# Designing a minibinder against a BrnT family toxin

The target is a bacterial toxin of the BrnT family.

Target sequence: MLKGELEIDGLFEWWSDKNEANIKKHHYSFKEVEKIFNDPYFYEIYDIEHSDEEQARYFGLGIIEEKCLVLQVSYTEEERIHIITARDATPKEREVYFERLRRAYC

Starting binder, 72 residues: MLEEILSFFKSSGAPEEIIEEVEKVIEEYPDDELKAISRMYKIVKRFPWENPEESAEYRQYLFDLAKEVQNQ

In silico complex, binder last:
């Protein structure tokens, strides 16, 4: 089975079939979540479970300007940010995001 | 366009470490603007800003510029 096509949008890329699946499952397109990476408090977390010496994978927690909700994205980054999934953060992930923010000011 | 990027970082008062890294990227990718901008965005995102809010203007600048370059 062939993957979808590689879509490139500025600093970002993704497989079209992954984007479509994400829209159906999580109700976000990858294009609409790109701005999460502009959150100055974006929290990048190394994904030790899915990373290896050949490719680092990350989770990110952040807010798109004007939204009240924290989003979670999964991605790799070599030249561009390759988005894998994007969804609402869980309550626990939201706590992590805001706890980190609170410590930065203490 | 790459010279304009460097001018932006300098005039905005970016940390010298950032400016030095941006200069290296420009030298490494003189003919591939989108690749250079992508590397600069990675540098900005991962720099340990003393005040995280300082990164916002650089993130937004590079984010927008990459889309402009791609559409040329």
């Amino acid at each position: 089975m062939l993957k979808g096509e590689l879509e490139i949008d500025g600093l970002f890329e993704w497989w079209s079939d992954k984007n479509e699946a994400n829209i159906k499952k999580h109700h976000y397109s990858f294009k609409e979540v790109e701005k999460i990476f502009n959150d100055p408090y974006f929290y990048e977390i190394y994904d030790i479970e899915h990373s290896d010496e050949e490719q680092a994978r990350y989770f990110g927690l952040g807010i798109i300007e004007e939204k009240c909700l924290v989003l979670q994205v999964s991605y790799t980054e070599e030249e561009r940010i390759h988005i894998i999934t994007a969804r609402d953060a869980t309550p626990k992930e939201r706590e992590v995001y805001f706890e980190r923010l609170r410590r930065a000011y203490c | 366009m790459l010279e304009e990027i460097l001018s932006f970082f300098k005039s905005s008062g970016a940390p010298e470490e950032i400016i030095e890294e941006v200069e290296k990227v420009i030298e490494e990718y003189p003919d591939d603007e989108l690749k250079a901008i992508s590397r600069m965005y990675k540098i900005v995102k991962r720099f340990p800003w003393e005040n995280p809010e300082e990164s916002a203007e650089y993130r937004q600048y590079l984010f927008d510029l990459a889309k402009e370059v791609q559409n040329q």

The site combines an acidic strand and loop around target D9, a helix and loop spanning K31 to F42, and an acidic patch at E44 and E77 to E79. Binder helices 3 and 4 lie against it.

All structures and binding outcomes here are computational estimates, and none has been measured. Each variant edits the binder and is compared with the current lead, initially the starting design. Edits come in pairs, so their individual contributions can only be inferred.

## Facing the target helix

Problem: What do E53→N and F63→K, both in helix 4, do to binding?

Solution: They are predicted to be very harmful. Binder E53 hydrogen-bonds to target Y41, and F63 rests against target F12, E34, K35 and N38. Losing the aromatic ring may be costly, but the variant's pose is too uncertain to assign new contacts.

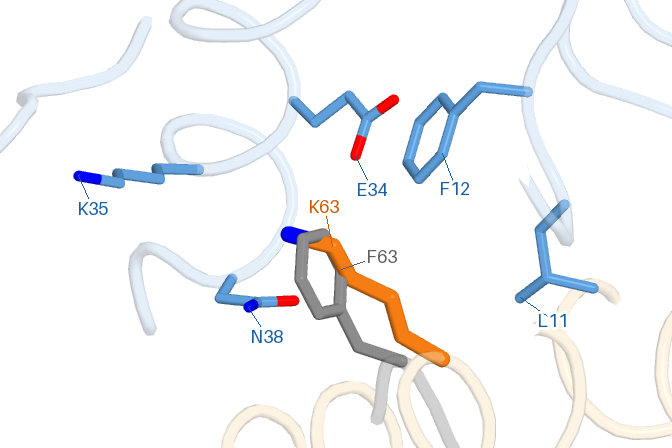
F63→K near target F12, E34, K35 and N38, with the old side chain gray, the new one orange and target residues blue. Each close-up shows one of several predicted models, with close polar atoms joined by dashes; the text follows the consensus of the predictions, so the two can differ.

Problem: How does L34→F in helix 3 fare with F63→R?

Solution: This pair is expected to hurt. Binder F34 reaches target L11, E79 and R80, and R63 forms a salt bridge with target E34. However, binder K67 loses its own bridge to E34, suggesting that the two cations compete.

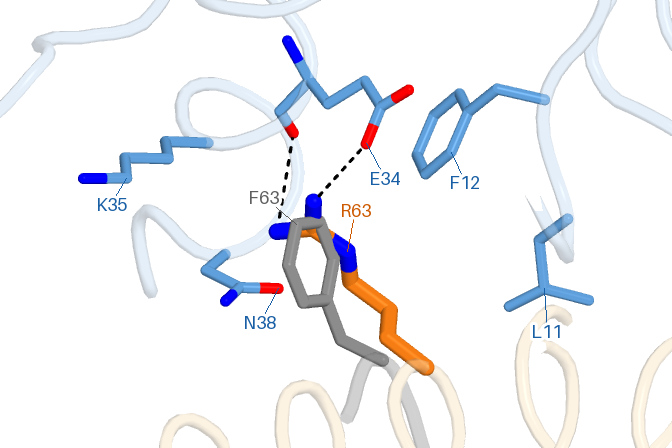
F63→R beside target L11, F12, E34 and N38.

## Around the acidic patch

Problem: What follows from K42→I in helix 3 and L62→I in helix 4?

Solution: The edits are predicted to be harmful. Binder I42 still touches target E77, and position 62 still only grazes target L11. Removing a positive charge beside acidic residues is a plausible cause.

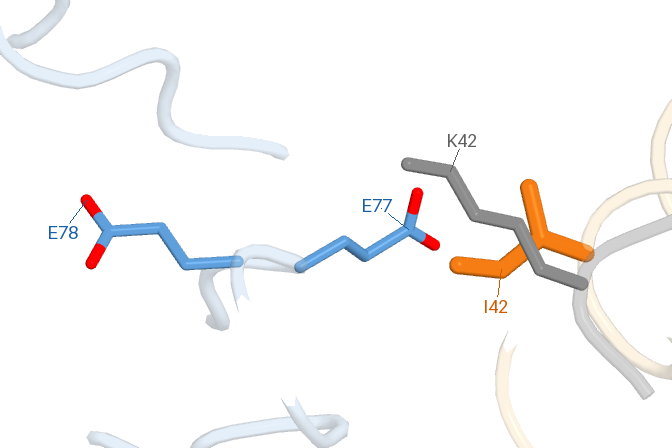
K42→I near target E77 and E78.

Problem: And K42→R, with Q60→E in helix 4?

Solution: These are expected to help, and the variant becomes the current lead. Binder R42 keeps the charge and the contact with target E77, adding a hydrogen bond to the backbone of E78. Position 60 remains at the fringe of target N38, so arginine's extra bond is the likelier explanation.

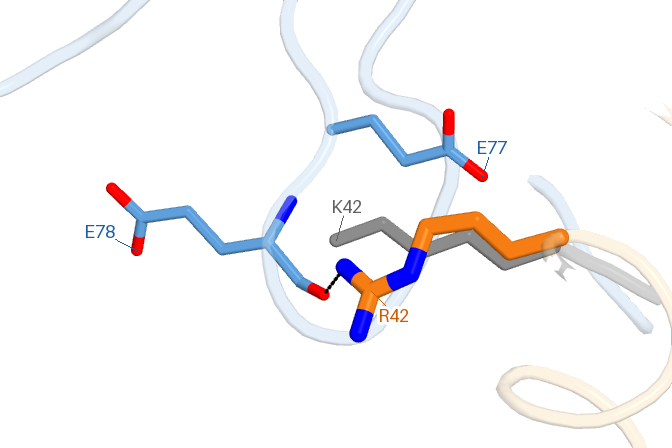
K42→R near target E77 and E78.

## Along helix 4

Problem: What is the effect of E53→I and A66→Q?

Solution: The pair is expected to hurt. Binder I53 contacts target P40 and Y41 but cannot keep the hydrogen bond to Y41. Q66 bonds to the target's L11 backbone but gives up alanine's contact with G10, while nearby binder Q70 loses target I8.

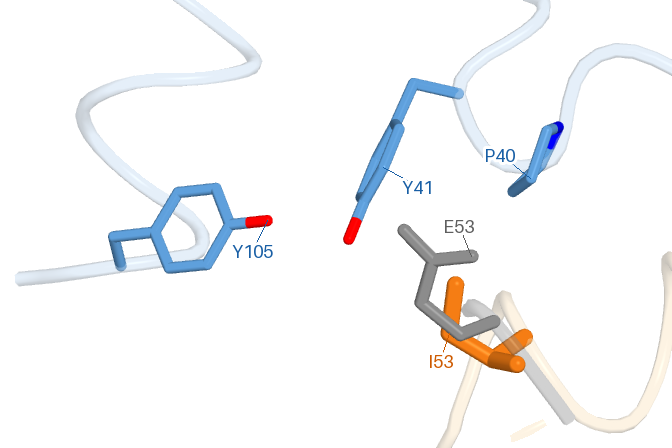
E53→I beside target P40, Y41 and Y105.

Problem: How do E57→M and R59→K compare with the current lead?

Solution: They are predicted to be strongly harmful. Binder position 57 has no lasting target contact either way. R59 bonds to the backbones of target F37 and D39, whereas K59 retains only the D39 bond. Charge alone apparently cannot replace arginine's branched hydrogen-bond donor group.

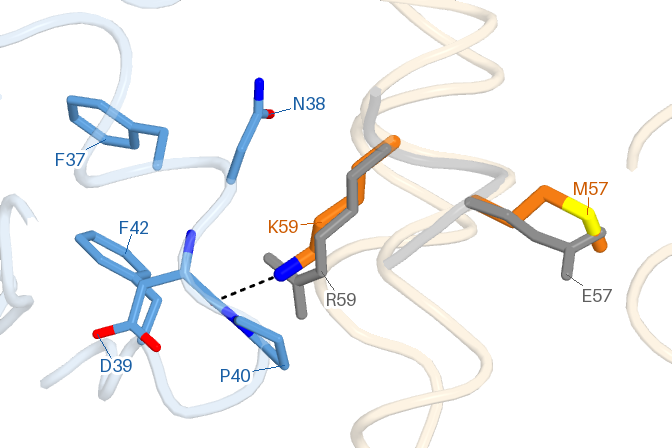
R59→K with E57→M, shown with target F37, N38, D39 and P40.

Problem: What about R59→E and K67→P?

Solution: Together they are expected to hurt badly. Binder E59 cannot donate arginine's hydrogen bonds. P67 touches target G10 but forfeits salt bridges to D9 and E34, and proline may also distort the helix.

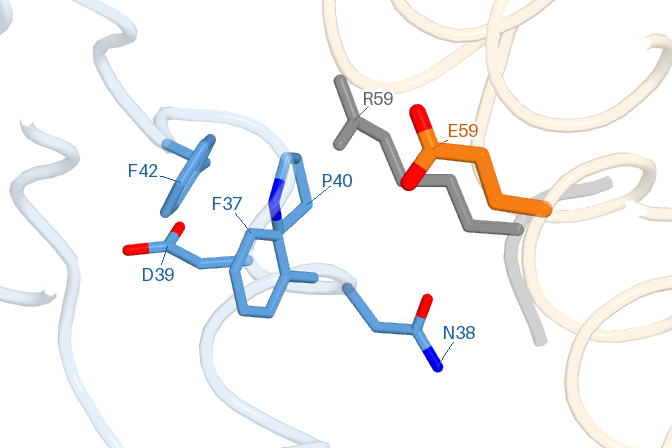
R59→E near target F37, N38 and D39.

Problem: How does N51→L, in the loop before helix 4, combine with Q70→D?

Solution: The result is predicted to be very harmful. Binder position 51 loses only a faint contact with target Y41. Q70 bonds to the backbones of target I8 and G10. The shorter D70 keeps only the G10 bond and brings negative charge close to D9, probably causing repulsion.

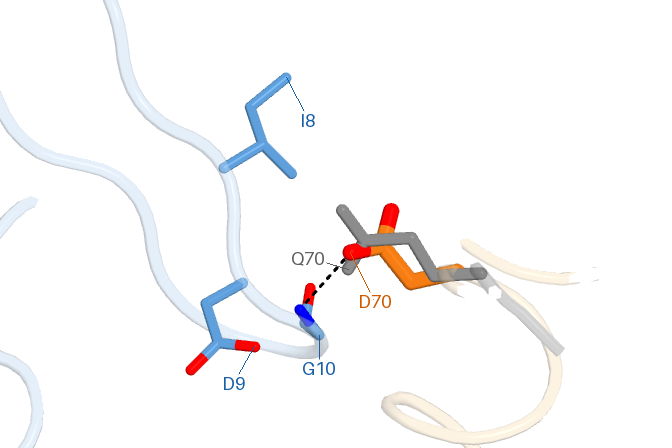
Q70→D beside target I8, D9 and G10.

## Across both helices

Problem: What happens with R42→I and K67→Q?

Solution: These edits are expected to hurt. Binder I42 loses the bond to target E78, and neutral Q67 loses the bridges to target D9 and E34. Both remove positive charge from acidic surroundings.

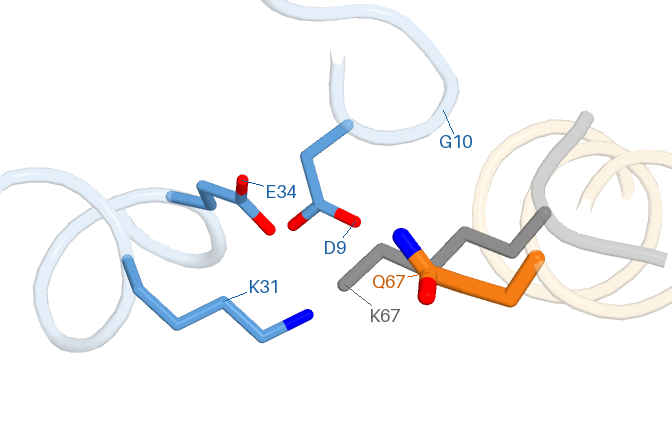
Target D9, G10, K31 and E34 around K67→Q.

Problem: What comes of R39→M in helix 3 and A66→T?

Solution: The combination is predicted to be harmful. Binder position 39 makes no stable target contact, and T66 meets target G10 and L11 as alanine does. The contacts do not explain the decline.

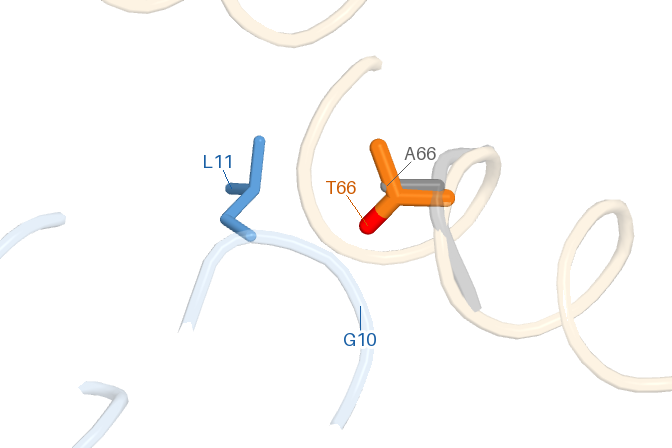
A66→T against target G10 and L11.

Problem: How do E53→D and R59→H fare?

Solution: They are expected to hurt greatly. Binder D53 keeps the bond to target Y41 and adds one to Y105. H59, however, only brushes target F37 and N38, and the loss of both backbone bonds probably outweighs that gain.

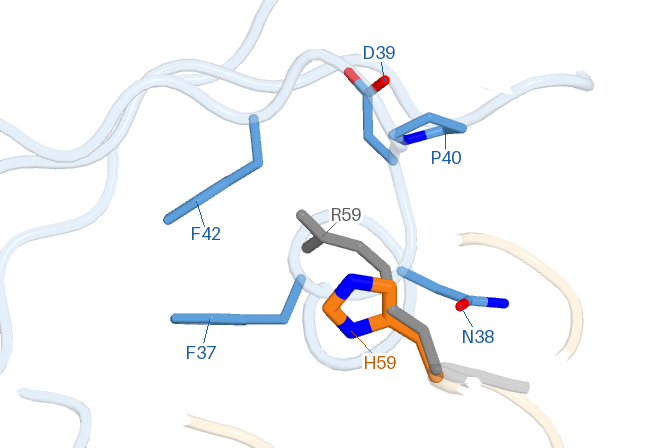
R59→H near target F37, N38 and D39.

Problem: What do R46→F in helix 3 and Q70→S do?

Solution: The predicted effect is severely harmful. Binder F46 gives up salt bridges to target E44 and E77 and a hydrogen bond to Y58. The small S70 retains its bond to target G10 but no longer reaches I8 or D9.

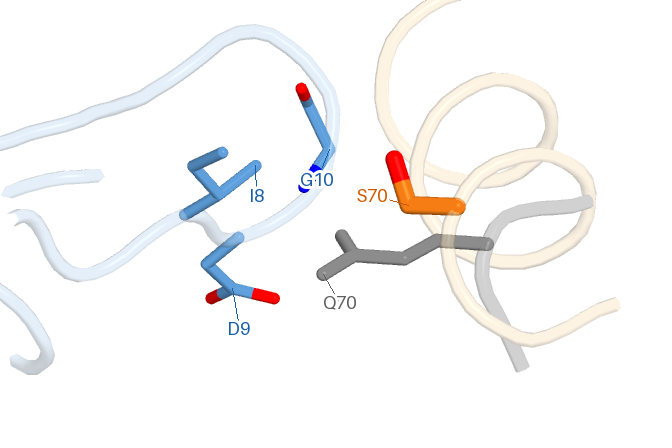
Q70→S beside target I8, D9 and G10.

## From end to end of helix 4

Problem: What is the outcome of E60→I with Q70→H?

Solution: The pair is predicted to be harmless, though no better, so the current lead stays. Binder I60 settles against target N38. H70 loses the bond to target G10 but keeps the I8 bond and the packing against I8 and D9, which may be enough.

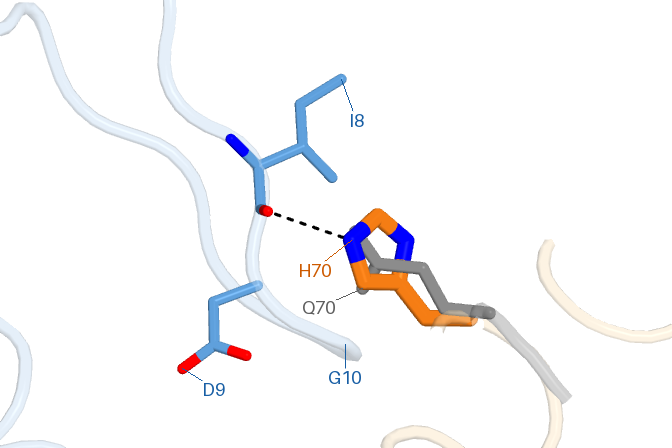
Q70→H beside target I8, D9 and G10.

Problem: How do P52→W and K67→R affect binding?

Solution: They are expected to hurt substantially. Binder W52 extends from target Y41 to R100 and A104, and R67 preserves both salt bridges. Yet binder Y41 and K45 lose their packing against target F37, and binder Y41 its bond to N38. Added bulk may shift the binder off these central contacts.

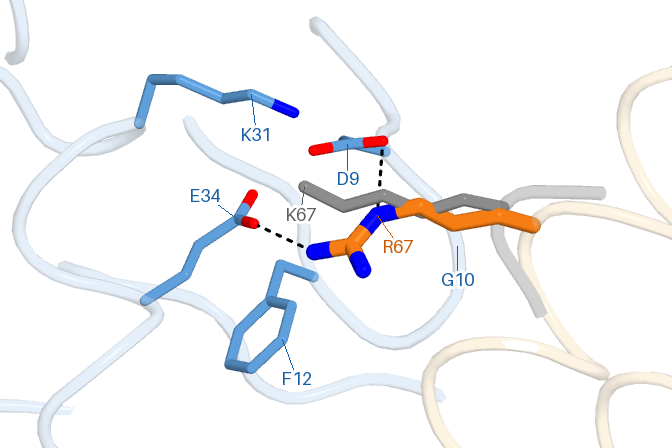
K67→R among target D9, K31 and E34.

Problem: What about E53→N with R59→W?

Solution: This variant is predicted to be highly harmful. Binder N53 trades its bond to target Y41 for contact with P40. W59 lies against target F37 without either backbone bond, and binder Y41 loses its bonds to target F37 and N38. Hydrophobic contact seems a poor substitute for this network.

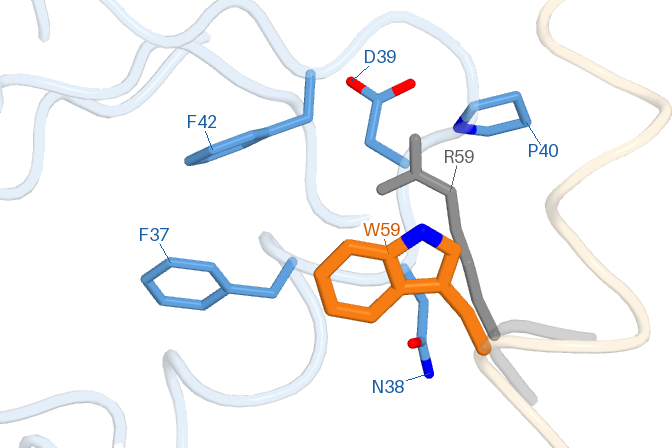
R59→W near target F37, N38 and D39.

Problem: What results from E33→S in helix 3 and F63→Y?

Solution: The edits are predicted to be helpful, and the variant becomes the current lead. Binder position 33 stays clear of the target. Y63 preserves the ring's contacts with target F12, E34, K35 and N38, while its hydroxyl bonds to E34, the likely source of the gain.

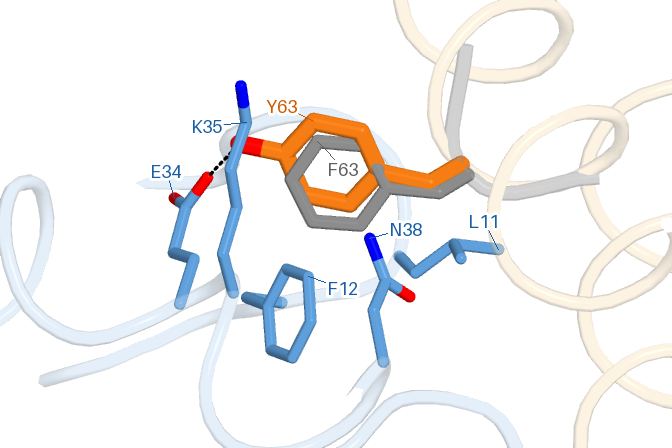
F63→Y beside target F12, E34, K35 and N38.

## What this target wants

The best design carries E33→S, K42→R, Q60→E and F63→Y. It has a confidently modelled interface and is predicted to bind far better than the start.

Final sequence: MLEEILSFFKSSGAPEEIIEEVEKVIEEYPDDSLKAISRMYRIVKRFPWENPEESAEYREYLYDLAKEVQNQ

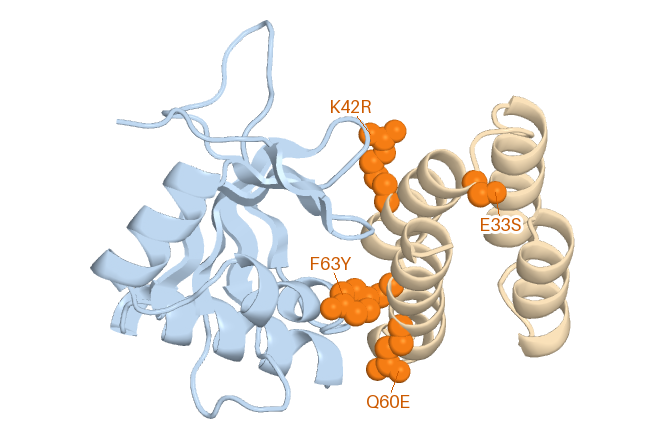
The final complex, with the target pale blue, the binder pale orange and side chains changed from the start as orange spheres.

The predictions favor arginine at binder position 59, bonding to the backbones of target F37 and D39; every variant replacing it fares far worse. They favor an aromatic ring at 63, preferably tyrosine, which can bond to target E34. Binder Y41, never edited, packs against target L11, F37 and I81 at the centre of the site.

Around that core, the predictions favor binder R42, K45 and R46 facing the acidic patch, and K67 between target D9 and E34. Binder position 53 appears to suit glutamate, 66 a small alanine, and 70 a side chain that can bond to the target's I8 backbone, such as glutamine or histidine.

They argue against hydrophobic replacements for the binder's cations at the acidic patch, a positive charge at 63, a short or acidic residue at 70, and bulk that gains peripheral contacts at the expense of those around target F37 and N38.